Mutating a minibinder against an AraC-type domain

The starting design is an 87-residue minibinder with a short strand followed by two helices. It sits against strands and neighbouring loops of its target, a bacterial AraC-type arabinose-binding/dimerisation domain-containing protein.

Target sequence: MSDDVGYDPTKPLGNIGDEIVFENEHVRVWGLSLDPGERQPWHRHDLPYIVVPLTDGDNEMIFSDGRRKPTKETPGTALWREPGIPHELINRSGWRYRNILVELKLPGFSKS

Starting design: DEDDEIVIDLNNPPGKKAQREIQRAWRKRVRANQKIYREYRRILRENGGNVSDEVYRDAERQLRRAARKFNRAAKRALRRAKREERR

Co-folded model of the target and the binder:
Amino acid sequence: MSDDVGYDPTKPLGNIGDEIVFENEHVRVWGLSLDPGERQPWHRHDLPYIVVPLTDGDNEMIFSDGRRKPTKETPGTALWREPGIPHELINRSGWRYRNILVELKLPGFSKS
Amino acid sequence: DEDDEIVIDLNNPPGKKAQREIQRAWRKRVRANQKIYREYRRILRENGGNVSDEVYRDAERQLRRAARKFNRAAKRALRRAKREERR
């Protein structure tokens, strides 16, 4: 069965994690858990962020432009990433993947 | 770009020199973002709350450029620190 339902820009984007576990004027911190084969629905990061894997990760990112990027993650690391286009994340491993994600509220740019 | 990720490894932490270099690069990025934001806000104000798509896209390009400069500087500092640790 193909998981190839593409990005639909008419549908609202999901959250970048399961729940917000901390927030102030500087950061917003999320937790995420994905069971084997589970997908985090299409979402977009609008701020720079740090991913802190709590488990080994064997995941696949699928981007709105069709690119696919397998990712391997290891506890004891942190990954600094920049805002990008919408994507979804699929847990391709046989174990439950968990992370913490920290968004950085930089002084920024808004159209209004 | 999605490929501009920086990996920080607890088992090979950067030394104080690399940390200071990354902090300096970060401060430069923050100042660049603030200048871009101030100019964009000025144009928005002068045009009754509207800007052309080109003005918006130009600000966005500048923000992306500042991000790339930071990422490259941070990666260079981390690579240099790794080489010095292997001595």

The binder's strand pairs with a target strand, with backbone hydrogen bonds running from binder I6, I8 and L10 to target W80, A78 and G76. From the helices, W26 and F70 rest against target W80, while R29 forms a salt bridge and N71 a hydrogen bond with target E82. Binder Y37, Y40, Y56 and L63 gather around F109 in a target loop.

Every structure and outcome here reflects how a predictive model sees the interface, and none comes from an experiment. Each variant is built from and compared with the parent sequence, the best design up to that point.

I6Y/R29I scores far below the parent sequence, and no reliable complex is predicted. I6 lay against target W80, where tyrosine needs more room, and isoleucine at 29 in the first helix cannot keep the salt bridge to target E82. Either mutation could be responsible.

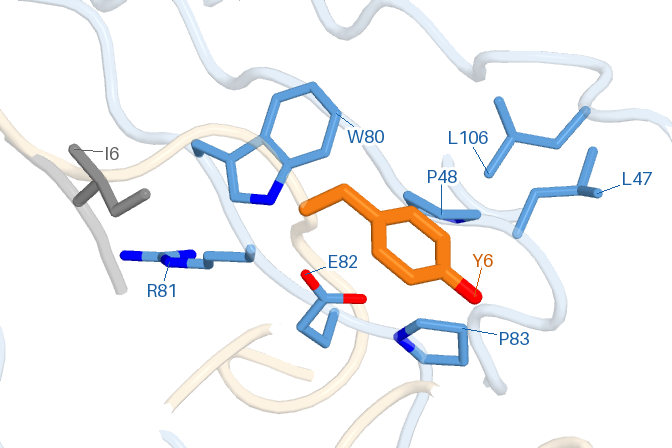
I6Y laid onto the parent's pose near target W80 and L106, with the old side chain gray, the new one orange and target residues blue. Throughout, dashed lines are the polar contacts of just the one model drawn; the text counts only contacts that most of the models share.

L10Q/R29N is also far inferior by the score, leaving the binder's placement uncertain. Glutamine puts a polar group where loop residue L10 touched target G76, and the short, neutral asparagine gives up the charge pairing with target E82. Both variants so far remove R29, which casts suspicion on that loss without isolating it.

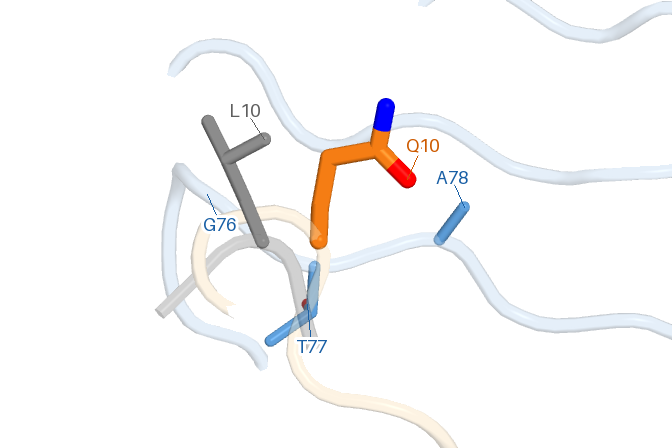
L10Q laid onto the parent's pose beside target G76, T77 and A78.

With D4Y/I8H, the design falls far below the parent sequence and has no dependable pose. Loop residue D4 only grazed target W80 and E82, whereas I8 belongs to the strand pairing at target A78. Histidine can make the same backbone bonds, so any harm at 8 presumably comes from its polar ring.

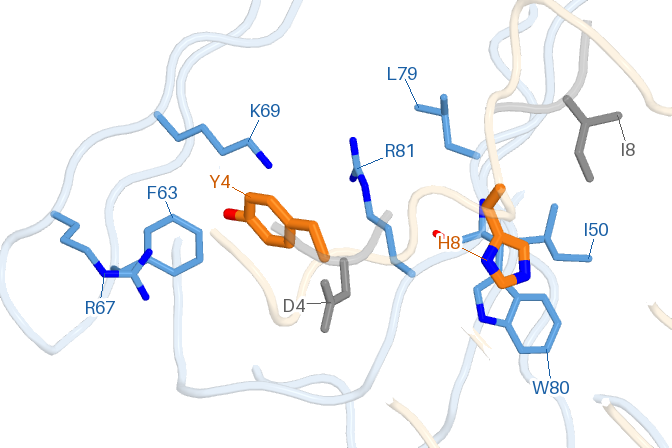
D4Y/I8H superimposed on the parent's pose, near target I50, K69, L79 and W80.

I8Y/Y40F scores far lower too, and the model cannot settle on a complex. A bulky ring enters the strand opposite target A78, while position 40, beside target F109, loses only a hydroxyl. Crowding at 8 is plausible, although that hydroxyl may also matter.

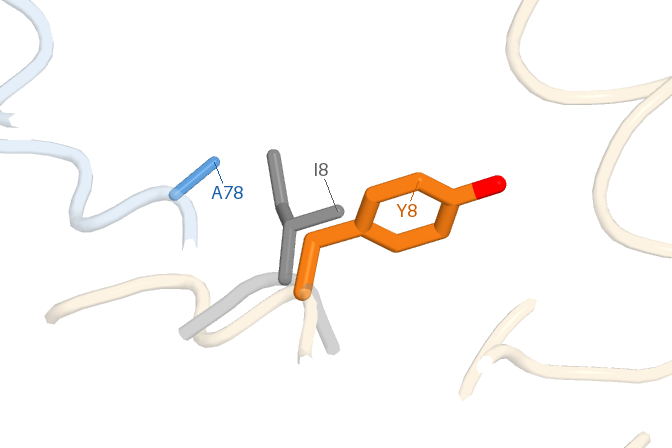
I8Y beside target A78.

Q34R/Y37T scores far above the parent sequence. Both positions lie in the first helix. Q34 had no steady contact, but the longer arginine lies against target P107. Y37 leaned on target G108 and F109, which the small threonine only brushes. Meanwhile, binder R29, V30 and N33 all gain contact with target L106. Removing the large ring may let the helix settle against this loop, though the credit cannot be divided between the mutations. Both are carried forward.

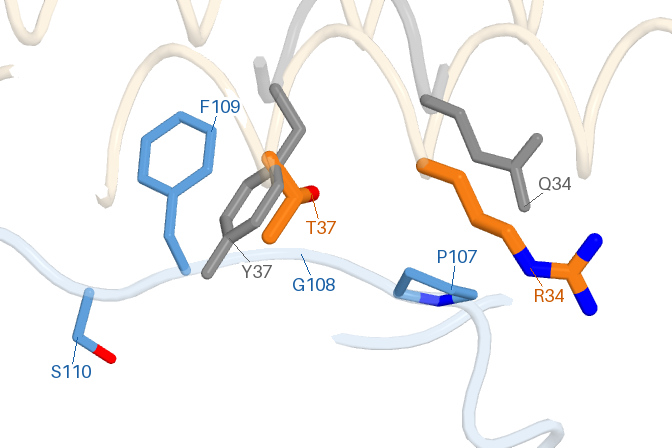
Q34R/Y37T along target P107, G108, F109 and S110.

D9E/Y56I scores about level with the new parent sequence and is not kept. Either acid at strand position 9 only skims target G76 and T77. In the second helix, isoleucine at 56 keeps the contact with target F109 but loses that with K111, and binder D3 loses a backbone hydrogen bond to target K69. These peripheral contacts appear dispensable.

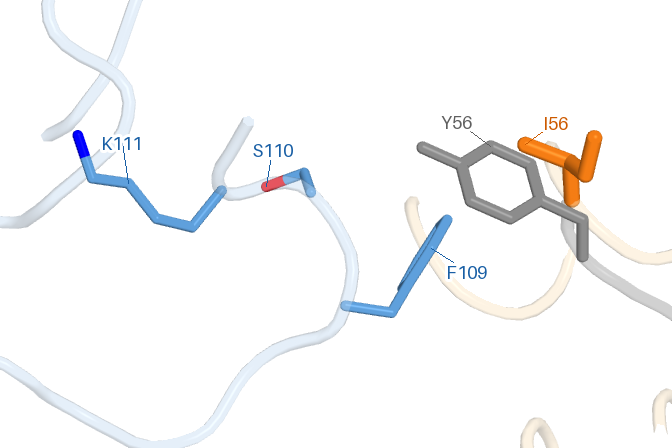
Y56I next to target F109, S110 and K111.

By the score, R41K/F70I is far inferior, with no trustworthy pose. R41 in the first helix hardly reached target G108, and lysine preserves its charge. F70 in the second helix is the likelier cause, since isoleucine cannot offer target W80 the same broad aromatic surface.

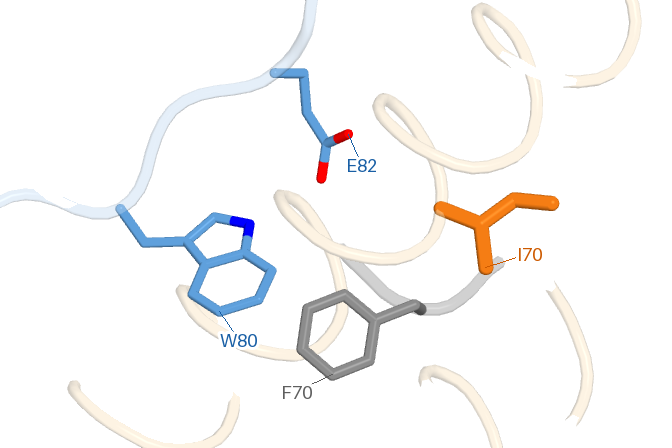
F70I laid onto the parent's pose near target W80 and E82.

N11V/L44Q is superior by the score. Loop residue N11 had no lasting contact, whereas valine rests on target G76, where the absence of a side chain leaves backbone accessible to a small nonpolar group. Binder L10 gains contact with target T77, and binder E5 gains contact with target L79 and a salt bridge to K69, although binder D3 loses its bond to that lysine. Position 44 in the first helix makes no steady contact before or after, so the contacts point toward N11V without proving it. Both mutations join the parent sequence.

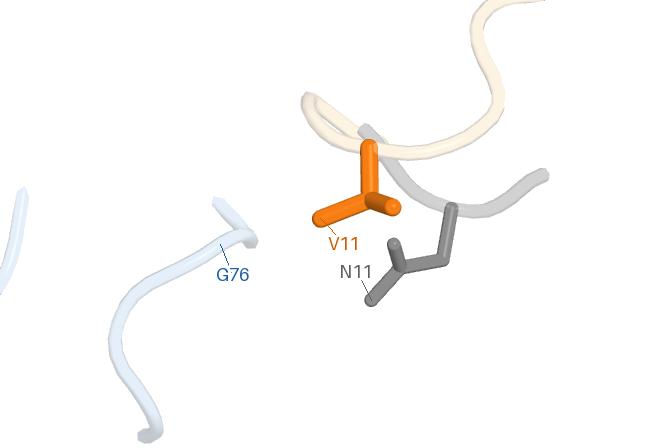
N11V beside target G76.

L63F/R80K leaves the score essentially unchanged, so the parent sequence stays. Phenylalanine at 63 in the second helix keeps leucine's contact with target F109 and also reaches G108, while binder position 80 remains out of steady contact. An extra contact need not improve a design.

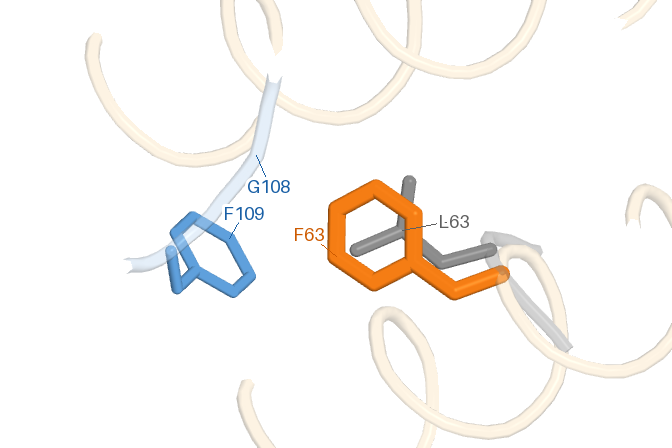
L63F facing target G108 and F109.

V7S/R29L lands far below the parent sequence, without a convincing complex. V7 only lightly touched target A78 and L79, but valine favors strand structure more than serine does. R29 both bridged to target E82 and lay along L106, and leucine could replace only the nonpolar part of that role.

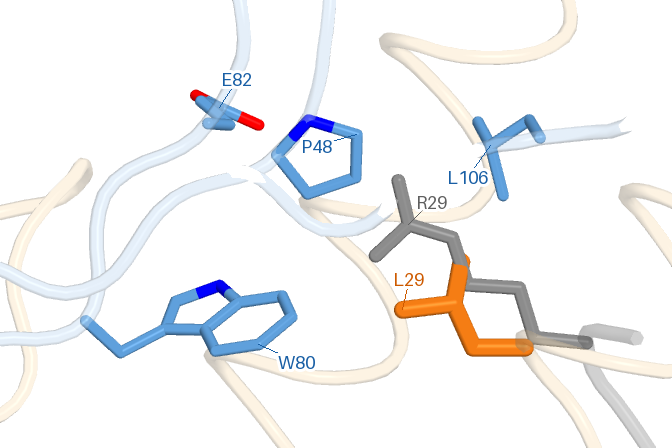
R29L among target P48, W80, E82 and L106.

E2D/T37V scores on a par with the parent sequence and is set aside. Near the binder's N terminus, aspartate trades a faint contact with target K69 for a salt bridge to R67. Valine, similar in shape to threonine but nonpolar, sits more fully against target P107, G108 and F109. Together these gains bring no evident benefit.

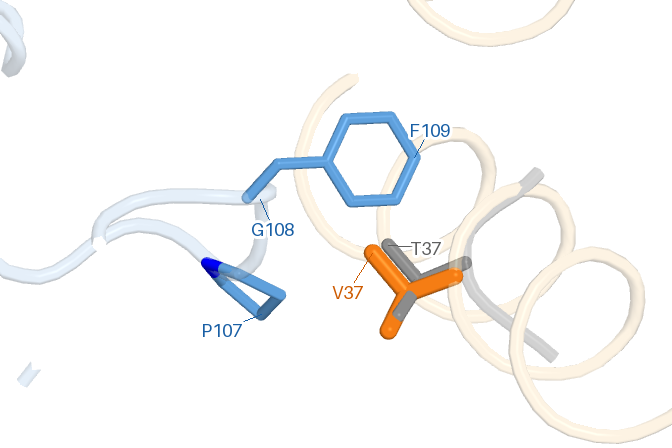
T37V against target P107, G108 and F109.

D1N/T37R is far inferior by the score. Position 1 is marginal to the interface with either residue. Arginine at 37 reaches target P107, but binder N33 and R34 lose their contacts with that proline, including the hydrogen bond from N33 to its backbone. The long side chain seems to displace its neighbours, and a new contact between binder V7 and target T77 does not compensate.

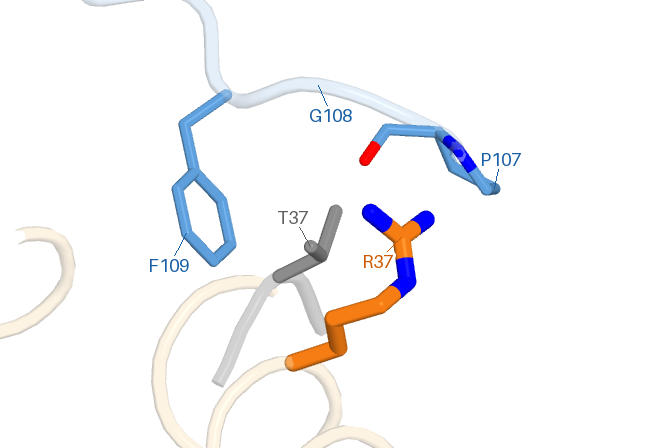
T37R beside target P107, G108 and F109.

For N33W/N71K, the score is far below that of the parent sequence. Tryptophan keeps the contacts of N33 with target L106 and P107 and adds a hydrogen bond to the G108 backbone. Lysine at 71 in the second helix, however, loses touch with target E82 despite its complementary charge. Elsewhere, binder V7 and T37 gain contacts, but I8 no longer nestles against target A78, R29 leaves target L106 and E5 loses its bridge to target K69. The large ring may shift the binder, or the lysine may fit poorly.

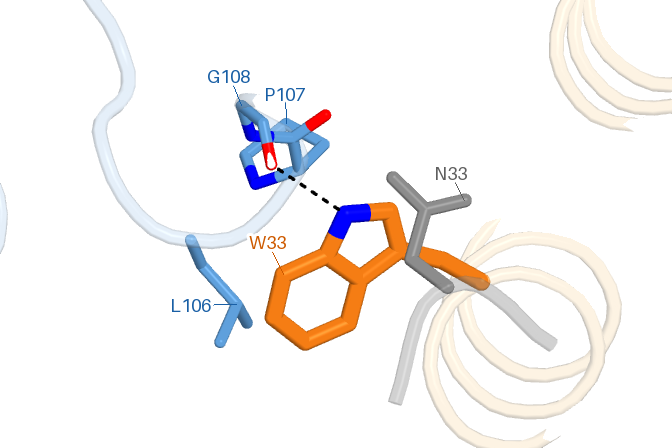
N33W alongside target L106, P107 and G108.

I8E/V30K scores far lower and yields no reliable pose. I8 lay against target A78, and V30 in the first helix against target L106. Both mutations put a charge at a nonpolar contact, where shedding water is likely to be costly.

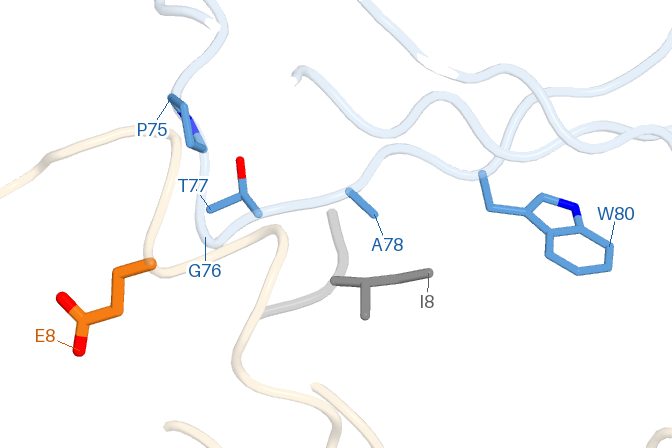
I8E laid onto the parent's pose near target T77, A78 and W80.

I8L/T37I roughly ties with the parent sequence and is not carried forward. Leucine preserves the pairing and contact with target A78 and also reaches target I50. Isoleucine at 37 fits against target P107, G108 and F109, while binder Y56 loses contact with target S110. Both mutated sites appear to accept a branched aliphatic side chain.

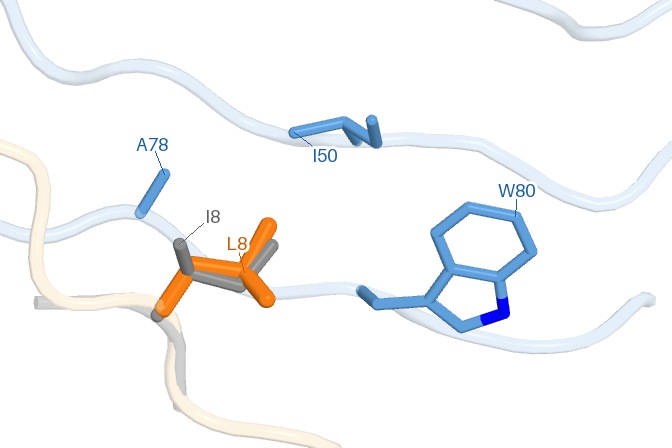
I8L near target I50, A78 and W80.

R34Q/T37Y, which restores two starting residues, scores far below the parent sequence. Tyrosine regains target G108 and F109, but binder positions 33 and 34 no longer rest against target P107, and E5 leaves target L79. This supports the idea that a close fit along the helix matters more than the ring's own contacts.

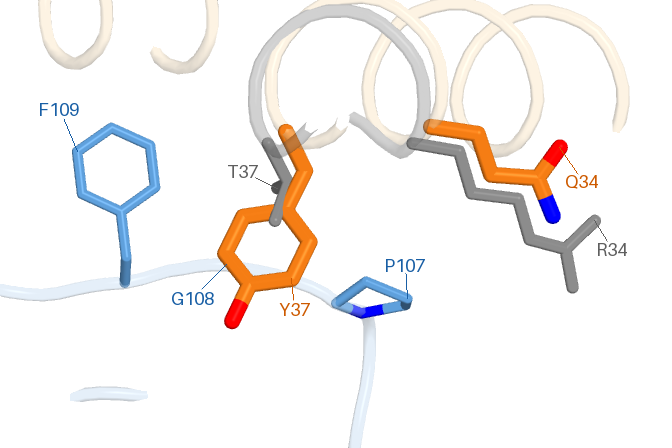
R34Q/T37Y along target P107, G108 and F109.

R34Y/N71L makes little difference to the score and is not adopted. Tyrosine covers target P107 as arginine did, suggesting that surface matters more than charge at 34. Leucine stays against target E82 without the hydrogen bond of N71, so losing that bond alone probably does not explain the N33W/N71K result.

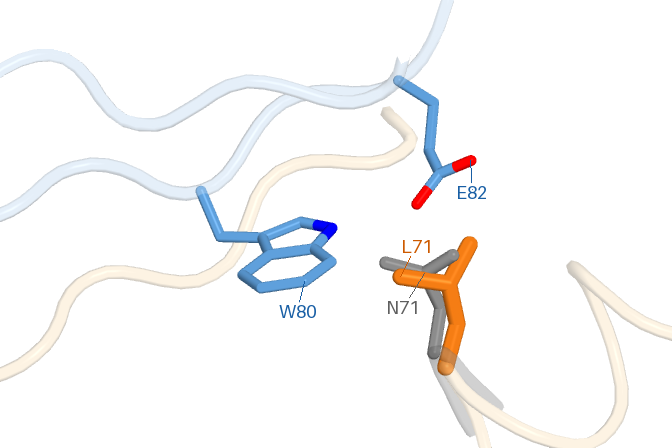
N71L beside target W80 and E82.

I8M/F70I is far inferior by the score, and the binder cannot be placed with confidence. Methionine opposite target A78 is nonpolar but unbranched and flexible, while F70I again removes the ring beside target W80. Two poor results with different partners implicate F70I, leaving the effect of methionine unclear.

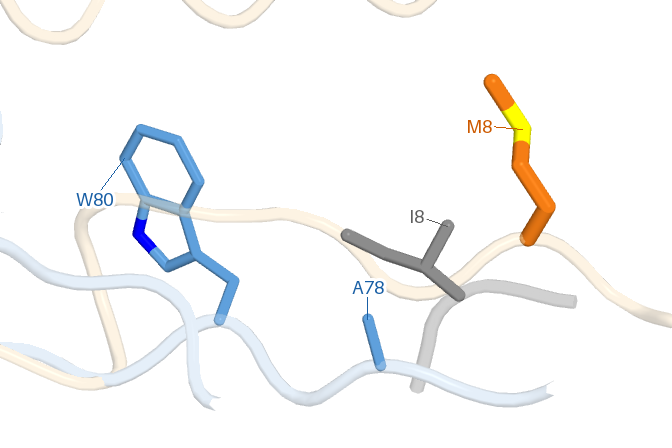
I8M superimposed on the parent's pose beside target A78 and W80.

The best design overall carries N11V/Q34R/Y37T/L44Q. It scores far above the starting design, and its interface is predicted with confidence.

Final design: DEDDEIVIDLVNPPGKKAQREIQRAWRKRVRANRKITREYRRIQRENGGNVSDEVYRDAERQLRRAARKFNRAAKRALRRAKREERR

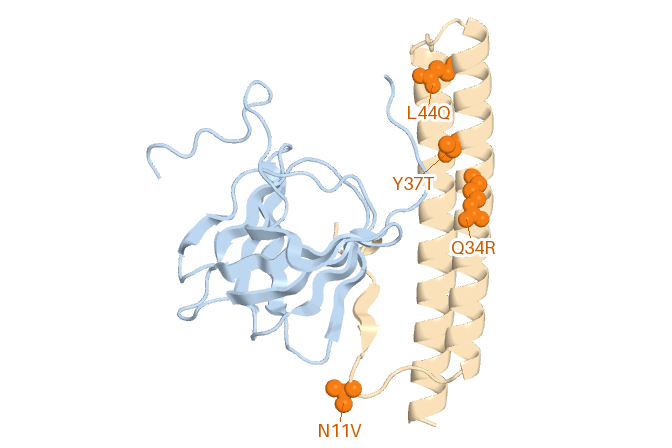
The final complex, with the target pale blue, the binder pale orange and the side chains of N11V/Q34R/Y37T/L44Q as orange spheres.

Against this target, the predictions favor a binder that pairs its backbone with target G76, A78 and W80, using branched nonpolar side chains at 6, 8, 10 and 11, with E5 bridging to target K69 and R81. On the helices, they favor aromatic W26 and F70 against target W80, arginine at 29 for target E82 and L106, and largely nonpolar side chains at 40, 56, 59 and 63 around target F109. Target L106 and P107 are best met by binder V30, N33 and an arginine or tyrosine at 34, with a compact threonine, valine or isoleucine at 37.

Because the mutations came in pairs, the cautions are inferences. The predictions argue against tyrosine or arginine at 37, rings or charges at 8, a charge at 30, the N33W/N71K combination, and giving up R29 or F70.